The target was a response regulator receiver domain-containing protein from Sinomicrobium.

Target sequence: MSLKVLVIEDDVVFCRLLTKYLNNNQILTKDAQSAAQAREILAAEQFDFIITDYKLPDQDGLSVLEGIKDGPNKNAKTLLMSRFKEDDMVSRARELGVLDFVQKPIKPNELLVLLEKLK

Starting nanobody (the binder), numbered sequentially along the chain: EVQLVESGGGLVQPGGSLRLSCAASGYDFDSYIMGWYRQAPGKGREFVAAITYGGITLYADSVKGRFTISRDNSKNTVYLQMNSLRAEDTAVYYCAAQAFGGRDVKYWGQGTQVTVSS

Predicted structure:
């Protein structure tokens, strides 16, 4: 069964290339470049995984994850991407049930292994 | 020392072709997104094309179908084949390297001028 994943990342080049990589590996993947765009997609579609960058141009990625509890993605598995782990960020992620932390820069094959492990 | 050195720019008539090369040295770029950006006079630098080490490509809509990015990992070299050139393709073209998952381009070349003019 193919996984469905939303990638939330404002760096368009990285986001689109990561999305293509996952799709080429039989993981149905959509992308969003802002918290607002992500919220529109998450209101309309259900995903197995949501992988979000912490820093987004409008709001942080954890605020998007706070909002999913009231919609079709309340049971989606969530991962947070960041360059750095900070105490407040880690505490918020754990309270929101984030399954794991993906430290940037990312090795794409390691992300595939992680998704397989967590599915 | 990391260096990105572009070549292959020049003057060409509309409808013509050019091939740009970017030789990368001084570091192992196998985890880098390699790409091309361009800057026309009076405008900001804009994305043209990118390629991963494994060959996955991305193109700006304005060049899709006309430009082809490729890389020769054994030579640490990235190419941009530009076909069906138009006046609006006139710009300085920059080779770029961005770590996969990095926020910004980490290394820029010095640029090569492409001029499309009758």
């Amino acid at each position: 069964m193919s996984l469905k994943v939303l990638v939330i990342e404002d760096d368009v080049v990285f986001c689109r290339l990561l999305t293509k990589y996952l799709n080429n590996n039989q993981i149905l993947t959509k992308d969003a470049q802002s918290a607002a765009q992500a919220r529109e997609i998450l209101a309309a579609e259900q995903f197995d995984f949501i992988i979000t960058d912490y820093k987004l141009p409008d709001q942080d990625g954890l605020s998007v994850l706070e909002g999913i509890k009231d919609g079709p993605n309340k049971n989606a598995k969530t991962l947070l991407m960041s360059r750095f782990k900070e105490d407040d960020m880690v505490s918020r992620a754990r309270e929101l049930g984030v399954l794991d932390f993906v430290q940037k820069p990312i090795k794409p094959n390691e992300l595939l292994v992680l998704l397989e492990k967590l599915k | 020392e990391v260096q990105l050195v572009e070549s292959g720019g020049g003057l060409v008539q509309p409808g013509g072709s050019l091939r740009l090369s970017c030789a990368a040295s001084g570091y192992d770029f196998d985890s880098y997104i390699m790409g091309w950006y361009r800057q026309a006079p009076g405008k900001g630098r804009e994305f043209v094309a990118a390629i991963t080490y494994g060959g996955i490509t991305l193109y700006a809509d304005s060049v899709k179908g006309r430009f082809t990015i490729s890389r020769d990992n054994s030579k640490n070299t990235v190419y941009l084949q530009m076909n069906s050139l138009r006046a609006e393709d006139t710009a300085v073209y920059y080779c770029a390297a961005q770590a996969f998952g990095g926020r910004d381009v980490k290394y820029w070349g010095q640029g090569t001028q492409v001029t499309v003019s009758s």

All structures and outcomes here were computed predictions, and none was measured in a laboratory.

## Trial 1: position 98

When binder glutamine 98 was changed to arginine, the prediction was looser binding. In CDR3, Gln98 had hydrogen-bonded to target Asp11, and arginine formed a salt bridge instead. Binder Ala99 gained contact with target Pro105, but binder Gly101 lost its backbone hydrogen bond to target Lys104. The longer side chain may have unsettled the loop, and the parent was kept.

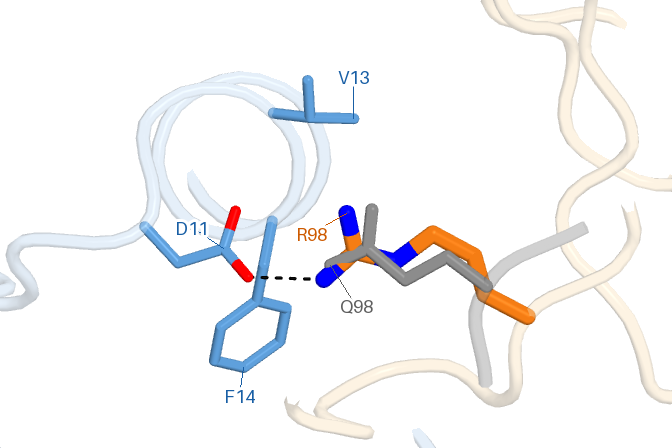
Glutamine 98 to arginine near target Asp11, Val13 and Phe14, with the old side chain gray, the new one orange and target residues blue. Here and below, any dashes link polar atoms that lie close in one sampled model; a bond that most other predictions lack is treated as absent in the text.

## Trial 2: positions 31 and 105

The modeled complex suggested that serine 31 to aspartate, together with valine 105 to leucine, tightened binding. Neither original residue had touched the target consistently. Asp31 in CDR1 now met target Lys107, Leu105 in CDR3 reached target Arg83 and Pro105, and binder Ala99 also met Pro105. Either mutation could have supplied the gain, and both passed into the new parent.

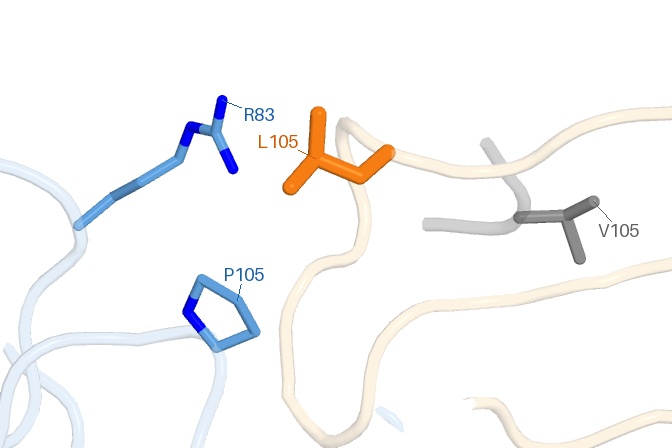
Valine 105 to leucine near target Arg83 and Pro105, with the old binder laid onto the new pose.

## Trial 3: position 58

Following mutation of leucine 58 to aspartate, the binder was predicted to bind far less tightly. This CDR2 leucine had rested against target Val13, Arg16 and Leu17. Aspartate lost Val13 and formed salt bridges with target Arg16 and Lys20, while binder Asp31 paired with target Lys107. Exposed ion pairs apparently could not replace nonpolar cover on this helix, so Leu58 stayed.

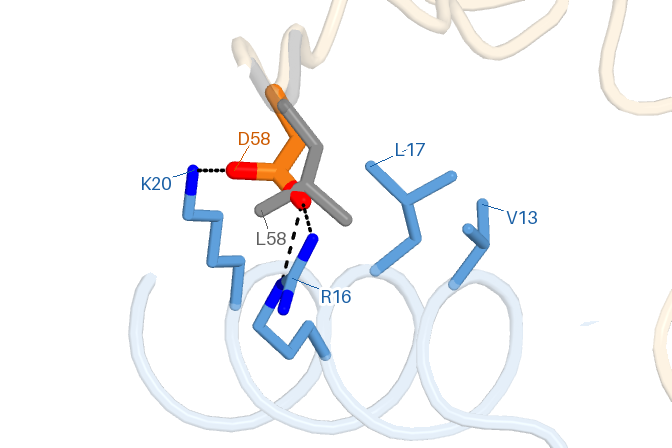
Leucine 58 to aspartate near target Val13, Arg16, Leu17 and Lys20.

## Trial 4: positions 103 and 105

In silico, arginine 103 to lysine combined with leucine 105 to isoleucine lowered affinity. Arg103 in CDR3 had formed salt bridges with target Glu9 and Asp10, whereas lysine only grazed target Asp11 and Lys55. Isoleucine, which branches closer to the backbone, lost leucine's contacts with target Arg83 and Pro105. Either loss might have been responsible, and neither mutation was kept.

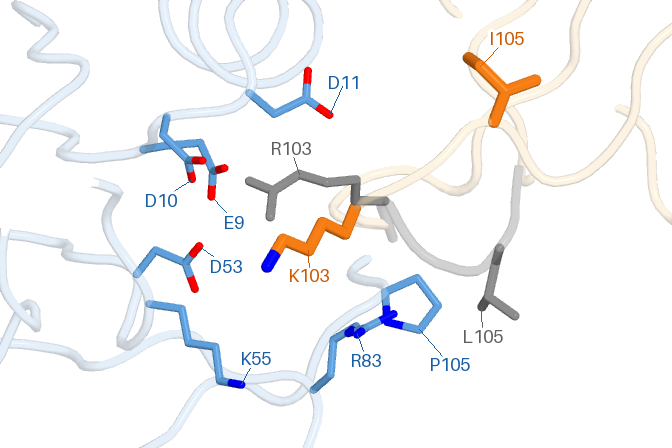
Arginine 103 to lysine and leucine 105 to isoleucine near target Glu9, Asp10, Asp11, Arg83 and Pro105.

## Trial 5: position 56

When isoleucine 56 was changed to leucine, predicted binding held about steady. Both side chains lay against target Lys20 and Tyr21 from CDR2, and leucine also reached target Leu17. The site seemed to accept either nonpolar shape, and the parent retained Ile56.

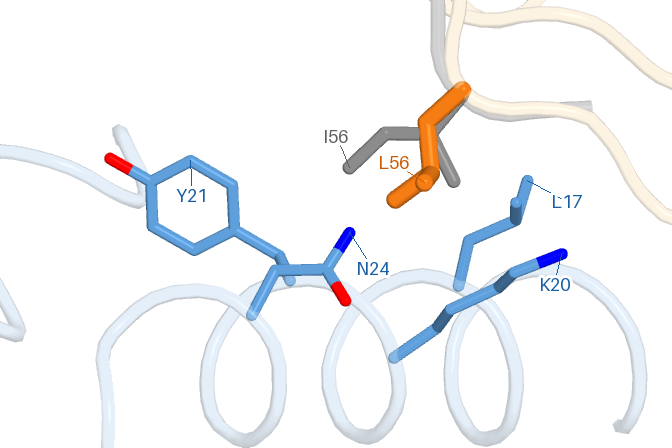
Isoleucine 56 to leucine near target Leu17, Lys20, Tyr21 and Asn24.

## Trial 6: positions 31 and 105

The model suggested that aspartate 31 to lysine, with leucine 105 to valine, greatly loosened binding. Lys31 still touched target Lys107 but placed like charges together, while Val105 no longer reached target Arg83 or Pro105. Repulsion and lost packing were both plausible causes, and the parent was unchanged.

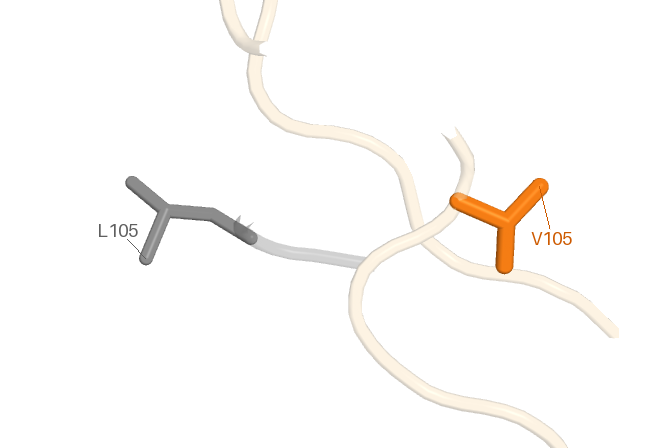
Leucine 105 to valine, with the old binder laid onto the new pose and no target residue near enough to draw.

## Trial 7: positions 100 and 102

After phenylalanine 100 to leucine and glycine 102 to tyrosine, both in CDR3, the binder was expected to bind much less tightly. Phe100 had contacted target Phe14, Leu17, Leu18, Ile106 and Pro108. Leucine kept the backbone hydrogen bond with Ile106 but lost Leu17, Leu18 and Pro108, lying toward target Pro105 and Lys107 instead.

Where glycine had only brushed target Pro105, Tyr102 lay against it, Arg83 and Lys104, and hydrogen-bonded to the Lys104 backbone. Binder Ala99 and Leu105 lost contacts, while Asp31, Ile33 and Arg103 gained some. A poorly filled hydrophobic pocket, a disturbed loop or both could have explained the result, and the pair was discarded.

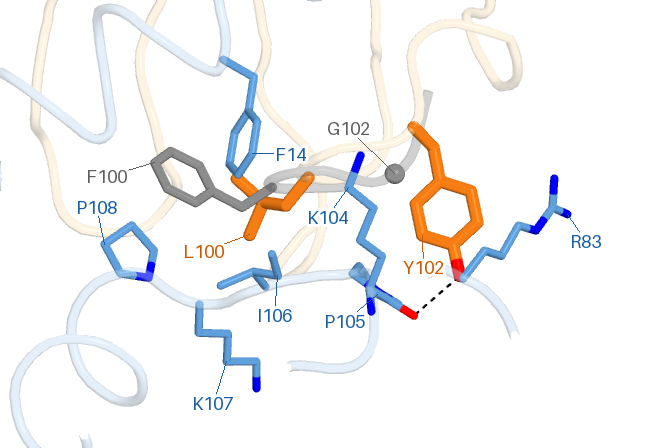
Phenylalanine 100 to leucine and glycine 102 to tyrosine near target Phe14, Arg83, Lys104, Pro105, Ile106 and Pro108.

## Trial 8: positions 33 and 101

In silico, isoleucine 33 to leucine plus glycine 101 to leucine sharply lowered affinity. In the parent, Ile33 in CDR1 touched target Leu17, and the Gly101 backbone in CDR3 hydrogen-bonded to target Lys104. The variant could not be placed reliably on the target, so contacts offered no explanation. Neither mutation was carried forward.

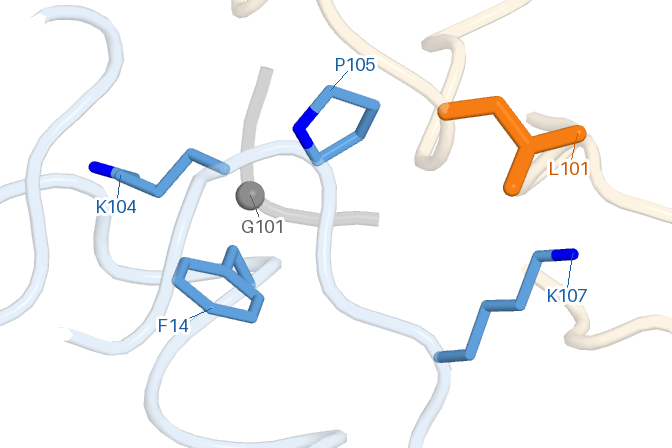
Glycine 101 to leucine near target Phe14, Lys104, Pro105 and Lys107, with the variant laid onto the parent's pose.

## Trial 9: positions 31 and 58

When aspartate 31 to serine was paired with leucine 58 to aspartate, the prediction was far looser binding. Asp31 had touched target Lys107, and Leu58 had covered target Val13, Arg16 and Leu17, but the variant's position was too uncertain to interpret. Asp58 alone had been very costly in trial 3, so the serine's share was unclear. The parent was kept.

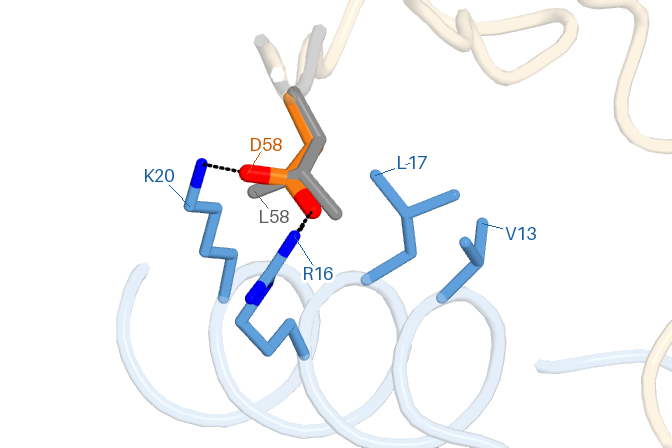
Leucine 58 to aspartate, shown with target Val13, Arg16, Leu17 and Lys20.

## Trial 10: position 100

The modeled complex indicated that phenylalanine 100 to tryptophan tightened binding. Tryptophan met the same target residues, Phe14, Leu17, Leu18, Ile106 and Pro108, and preserved the backbone hydrogen bond with Ile106. With its partners unchanged, the larger ring probably filled the hydrophobic pocket more completely. This variant became the parent.

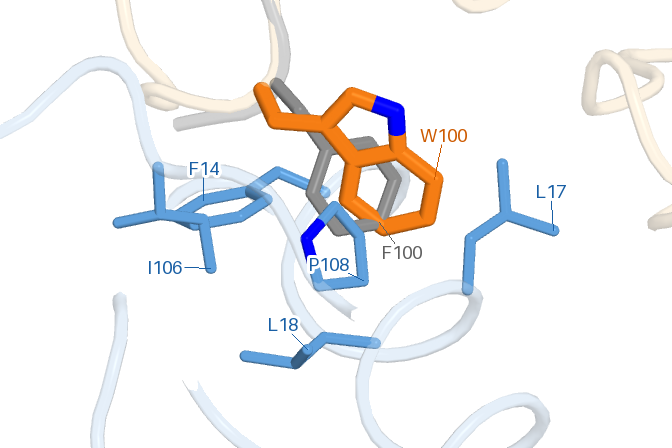
Phenylalanine 100 to tryptophan among target Phe14, Leu17, Leu18, Ile106 and Pro108.

## Trial 11: position 102

Following glycine 102 to isoleucine, the binder was predicted to bind less tightly. Glycine had only skimmed target Asp11 and Phe14, whereas isoleucine pressed against target Arg83, Lys104 and Pro105. The added contacts did not explain the decline, but glycine may have permitted a backbone shape that the loop needed. Gly102 stayed.

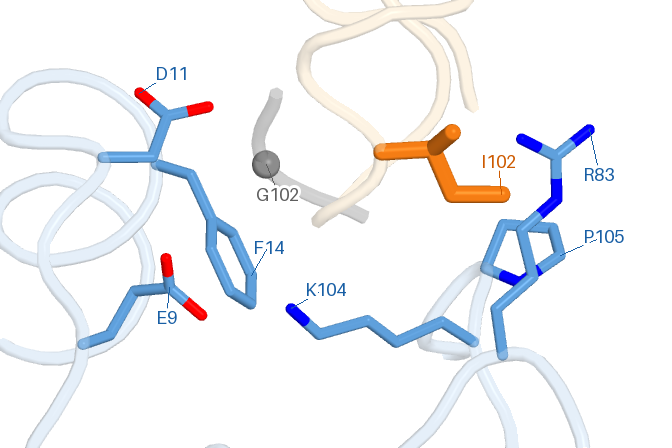
Glycine 102 to isoleucine near target Asp11, Phe14, Arg83, Lys104 and Pro105.

## Trial 12: position 101

In silico, glycine 101 to arginine greatly reduced affinity. Arginine touched target Pro105, and glycine's backbone hydrogen bond to target Lys104 disappeared. A bulky side chain beside binder Trp100 may have distorted the loop, which would also fit the leucine variant in trial 8. The mutation was dropped.

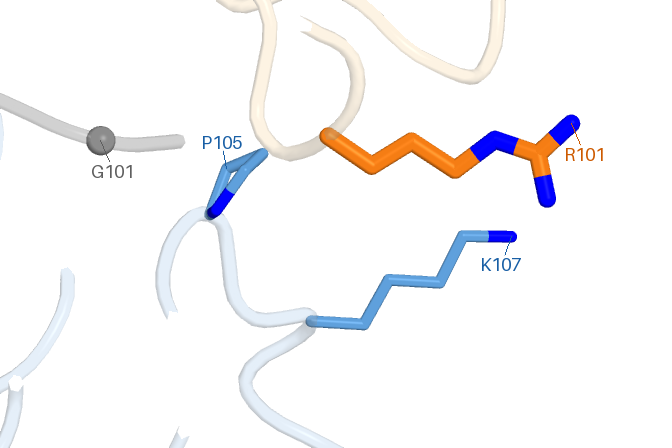
Glycine 101 to arginine near target Pro105 and Lys107, with the old binder laid onto the new pose.

## Trial 13: position 100

When tryptophan 100 was changed to proline, the prediction was much looser binding. Proline kept the backbone hydrogen bond with target Ile106, but of the pocket residues its side chain reached only Phe14. Binder Asp31 gained a salt bridge with target Lys107, and binder Ile33 met Phe14. These gains apparently could not offset a mostly vacated pocket, and Trp100 remained.

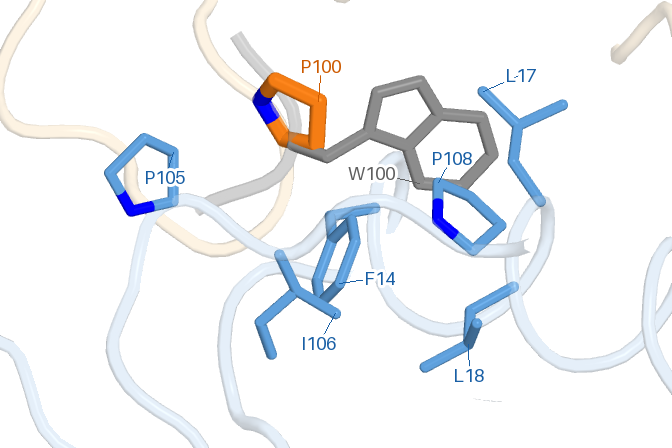
Tryptophan 100 to proline near target Phe14, Leu17, Leu18, Ile106 and Pro108.

## Trial 14: position 102

The model suggested that glycine 102 to histidine loosened binding. In place of glycine's glancing contacts with target Asp11 and Phe14, histidine lay against target Arg83 and Pro105 and hydrogen-bonded to Arg83. A polar side chain thus also fell short of glycine, again suggesting a backbone constraint. The parent was retained.

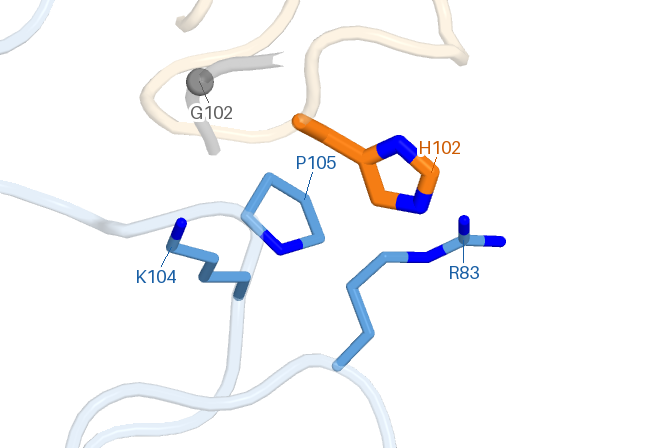
Glycine 102 to histidine near target Arg83, Lys104 and Pro105, with the old binder laid onto the new pose.

## Trial 15: position 102

After glycine 102 to tyrosine, this time made alone, the binder was expected to bind less tightly. Tyrosine rested against target Arg83, Lys104 and Pro105, yet like isoleucine and histidine it seemed to cost more than its contacts returned. Gly102 was kept. The steeper decline in trial 7 hinted that Leu100 had added a penalty there, although the parents differed.

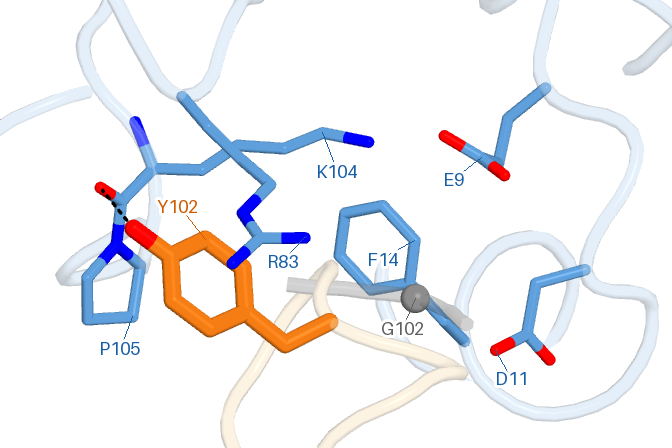
Glycine 102 to tyrosine near target Asp11, Phe14, Arg83, Lys104 and Pro105.

## Trial 16: position 33

In silico, isoleucine 33 to phenylalanine raised affinity. Ile33 had touched only target Leu17, whereas the ring spanned target Val13, Phe14 and Leu17, probably burying more of the nonpolar helix face. Binder Arg103 gained a salt bridge with target Asp11. Binder Gly101 lost its hydrogen bond to target Lys104, so that bond appeared dispensable. The variant became the parent.

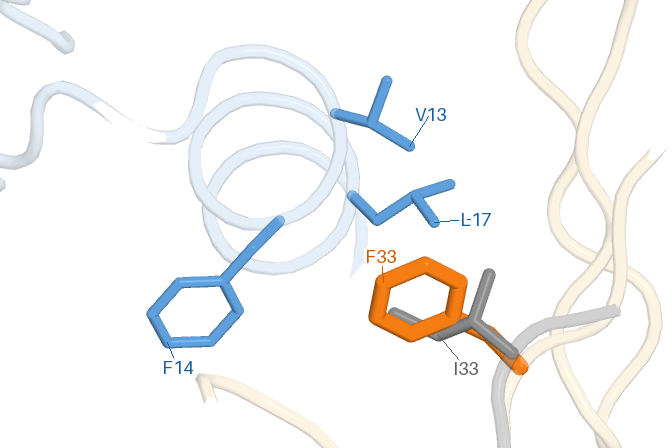
Isoleucine 33 to phenylalanine near target Val13, Phe14 and Leu17.

## Trial 17: positions 103 and 105

When arginine 103 to serine was introduced with leucine 105 to tyrosine, predicted binding stayed about the same. Ser103 exchanged salt bridges with target Asp10 and Asp11 for a backbone hydrogen bond to Asp11. Leu105 had touched target Pro105, and tyrosine added target Arg83 and Lys104, hydrogen-bonding to the latter's backbone. A loss and a gain may have canceled, or both mutations may have mattered little. The parent was kept.

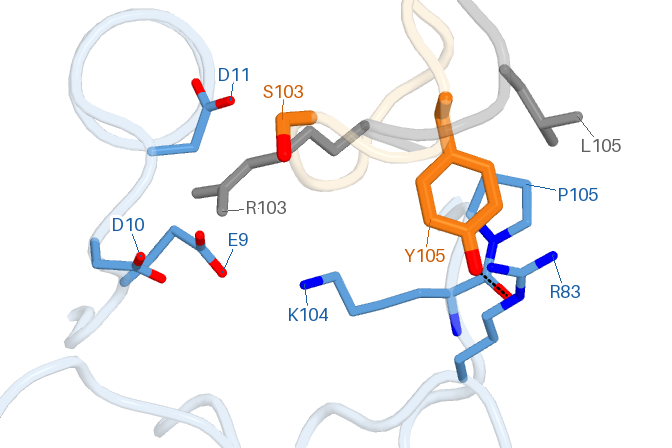
Arginine 103 to serine and leucine 105 to tyrosine near target Asp10, Asp11, Arg83, Lys104 and Pro105.

## The resulting design

The best design was the parent from trial 16, carrying serine 31 to aspartate, isoleucine 33 to phenylalanine, phenylalanine 100 to tryptophan and valine 105 to leucine. Its interface was modeled with confidence, and it was predicted to bind far more tightly than the starting nanobody.

Final sequence: EVQLVESGGGLVQPGGSLRLSCAASGYDFDDYFMGWYRQAPGKGREFVAAITYGGITLYADSVKGRFTISRDNSKNTVYLQMNSLRAEDTAVYYCAAQAWGGRDLKYWGQGTQVTVSS

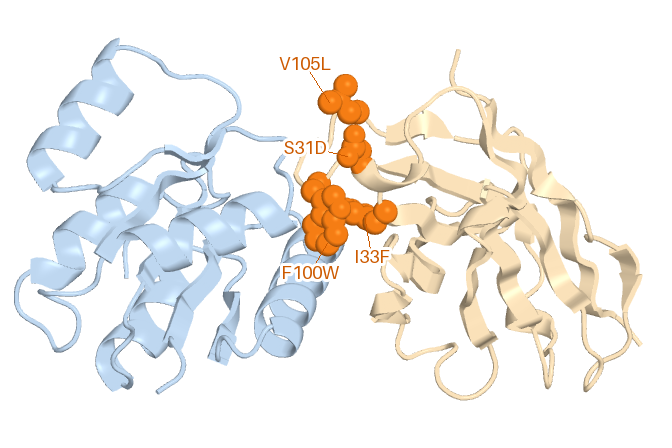
The whole final complex, with the target pale blue, the binder pale orange and side chains that differ from the start as orange spheres.

## What the target favored

The predictions favored broad nonpolar coverage. Binder position 100 did best with a large aromatic ring among target Phe14, Leu17, Leu18, Ile106 and Pro108, with its backbone hydrogen-bonded to Ile106. Phenylalanine at binder position 33 and leucine at 58 extended that coverage around target Val13 and Leu17, while position 56 accepted isoleucine or leucine against target Lys20 and Tyr21.

Around this core, binder Gln98 and Arg103 engaged target Asp11, Arg103 also paired with target Asp10, and binder Asp104 paired with target Arg83. Arg103 was replaceable when serine came with Tyr105. Leucine or tyrosine at binder position 105 reached target Pro105, as valine and isoleucine did not. Binder Asp31 accompanied an improvement, but its own contribution remained unresolved.

The predictions argued against small side chains at binder position 100, aspartate at 58, arginine at 98, and bulky replacements for Gly101 or Gly102. Extra contacts and salt bridges did not appear to pay when they came at the expense of hydrophobic packing or the glycines of CDR3.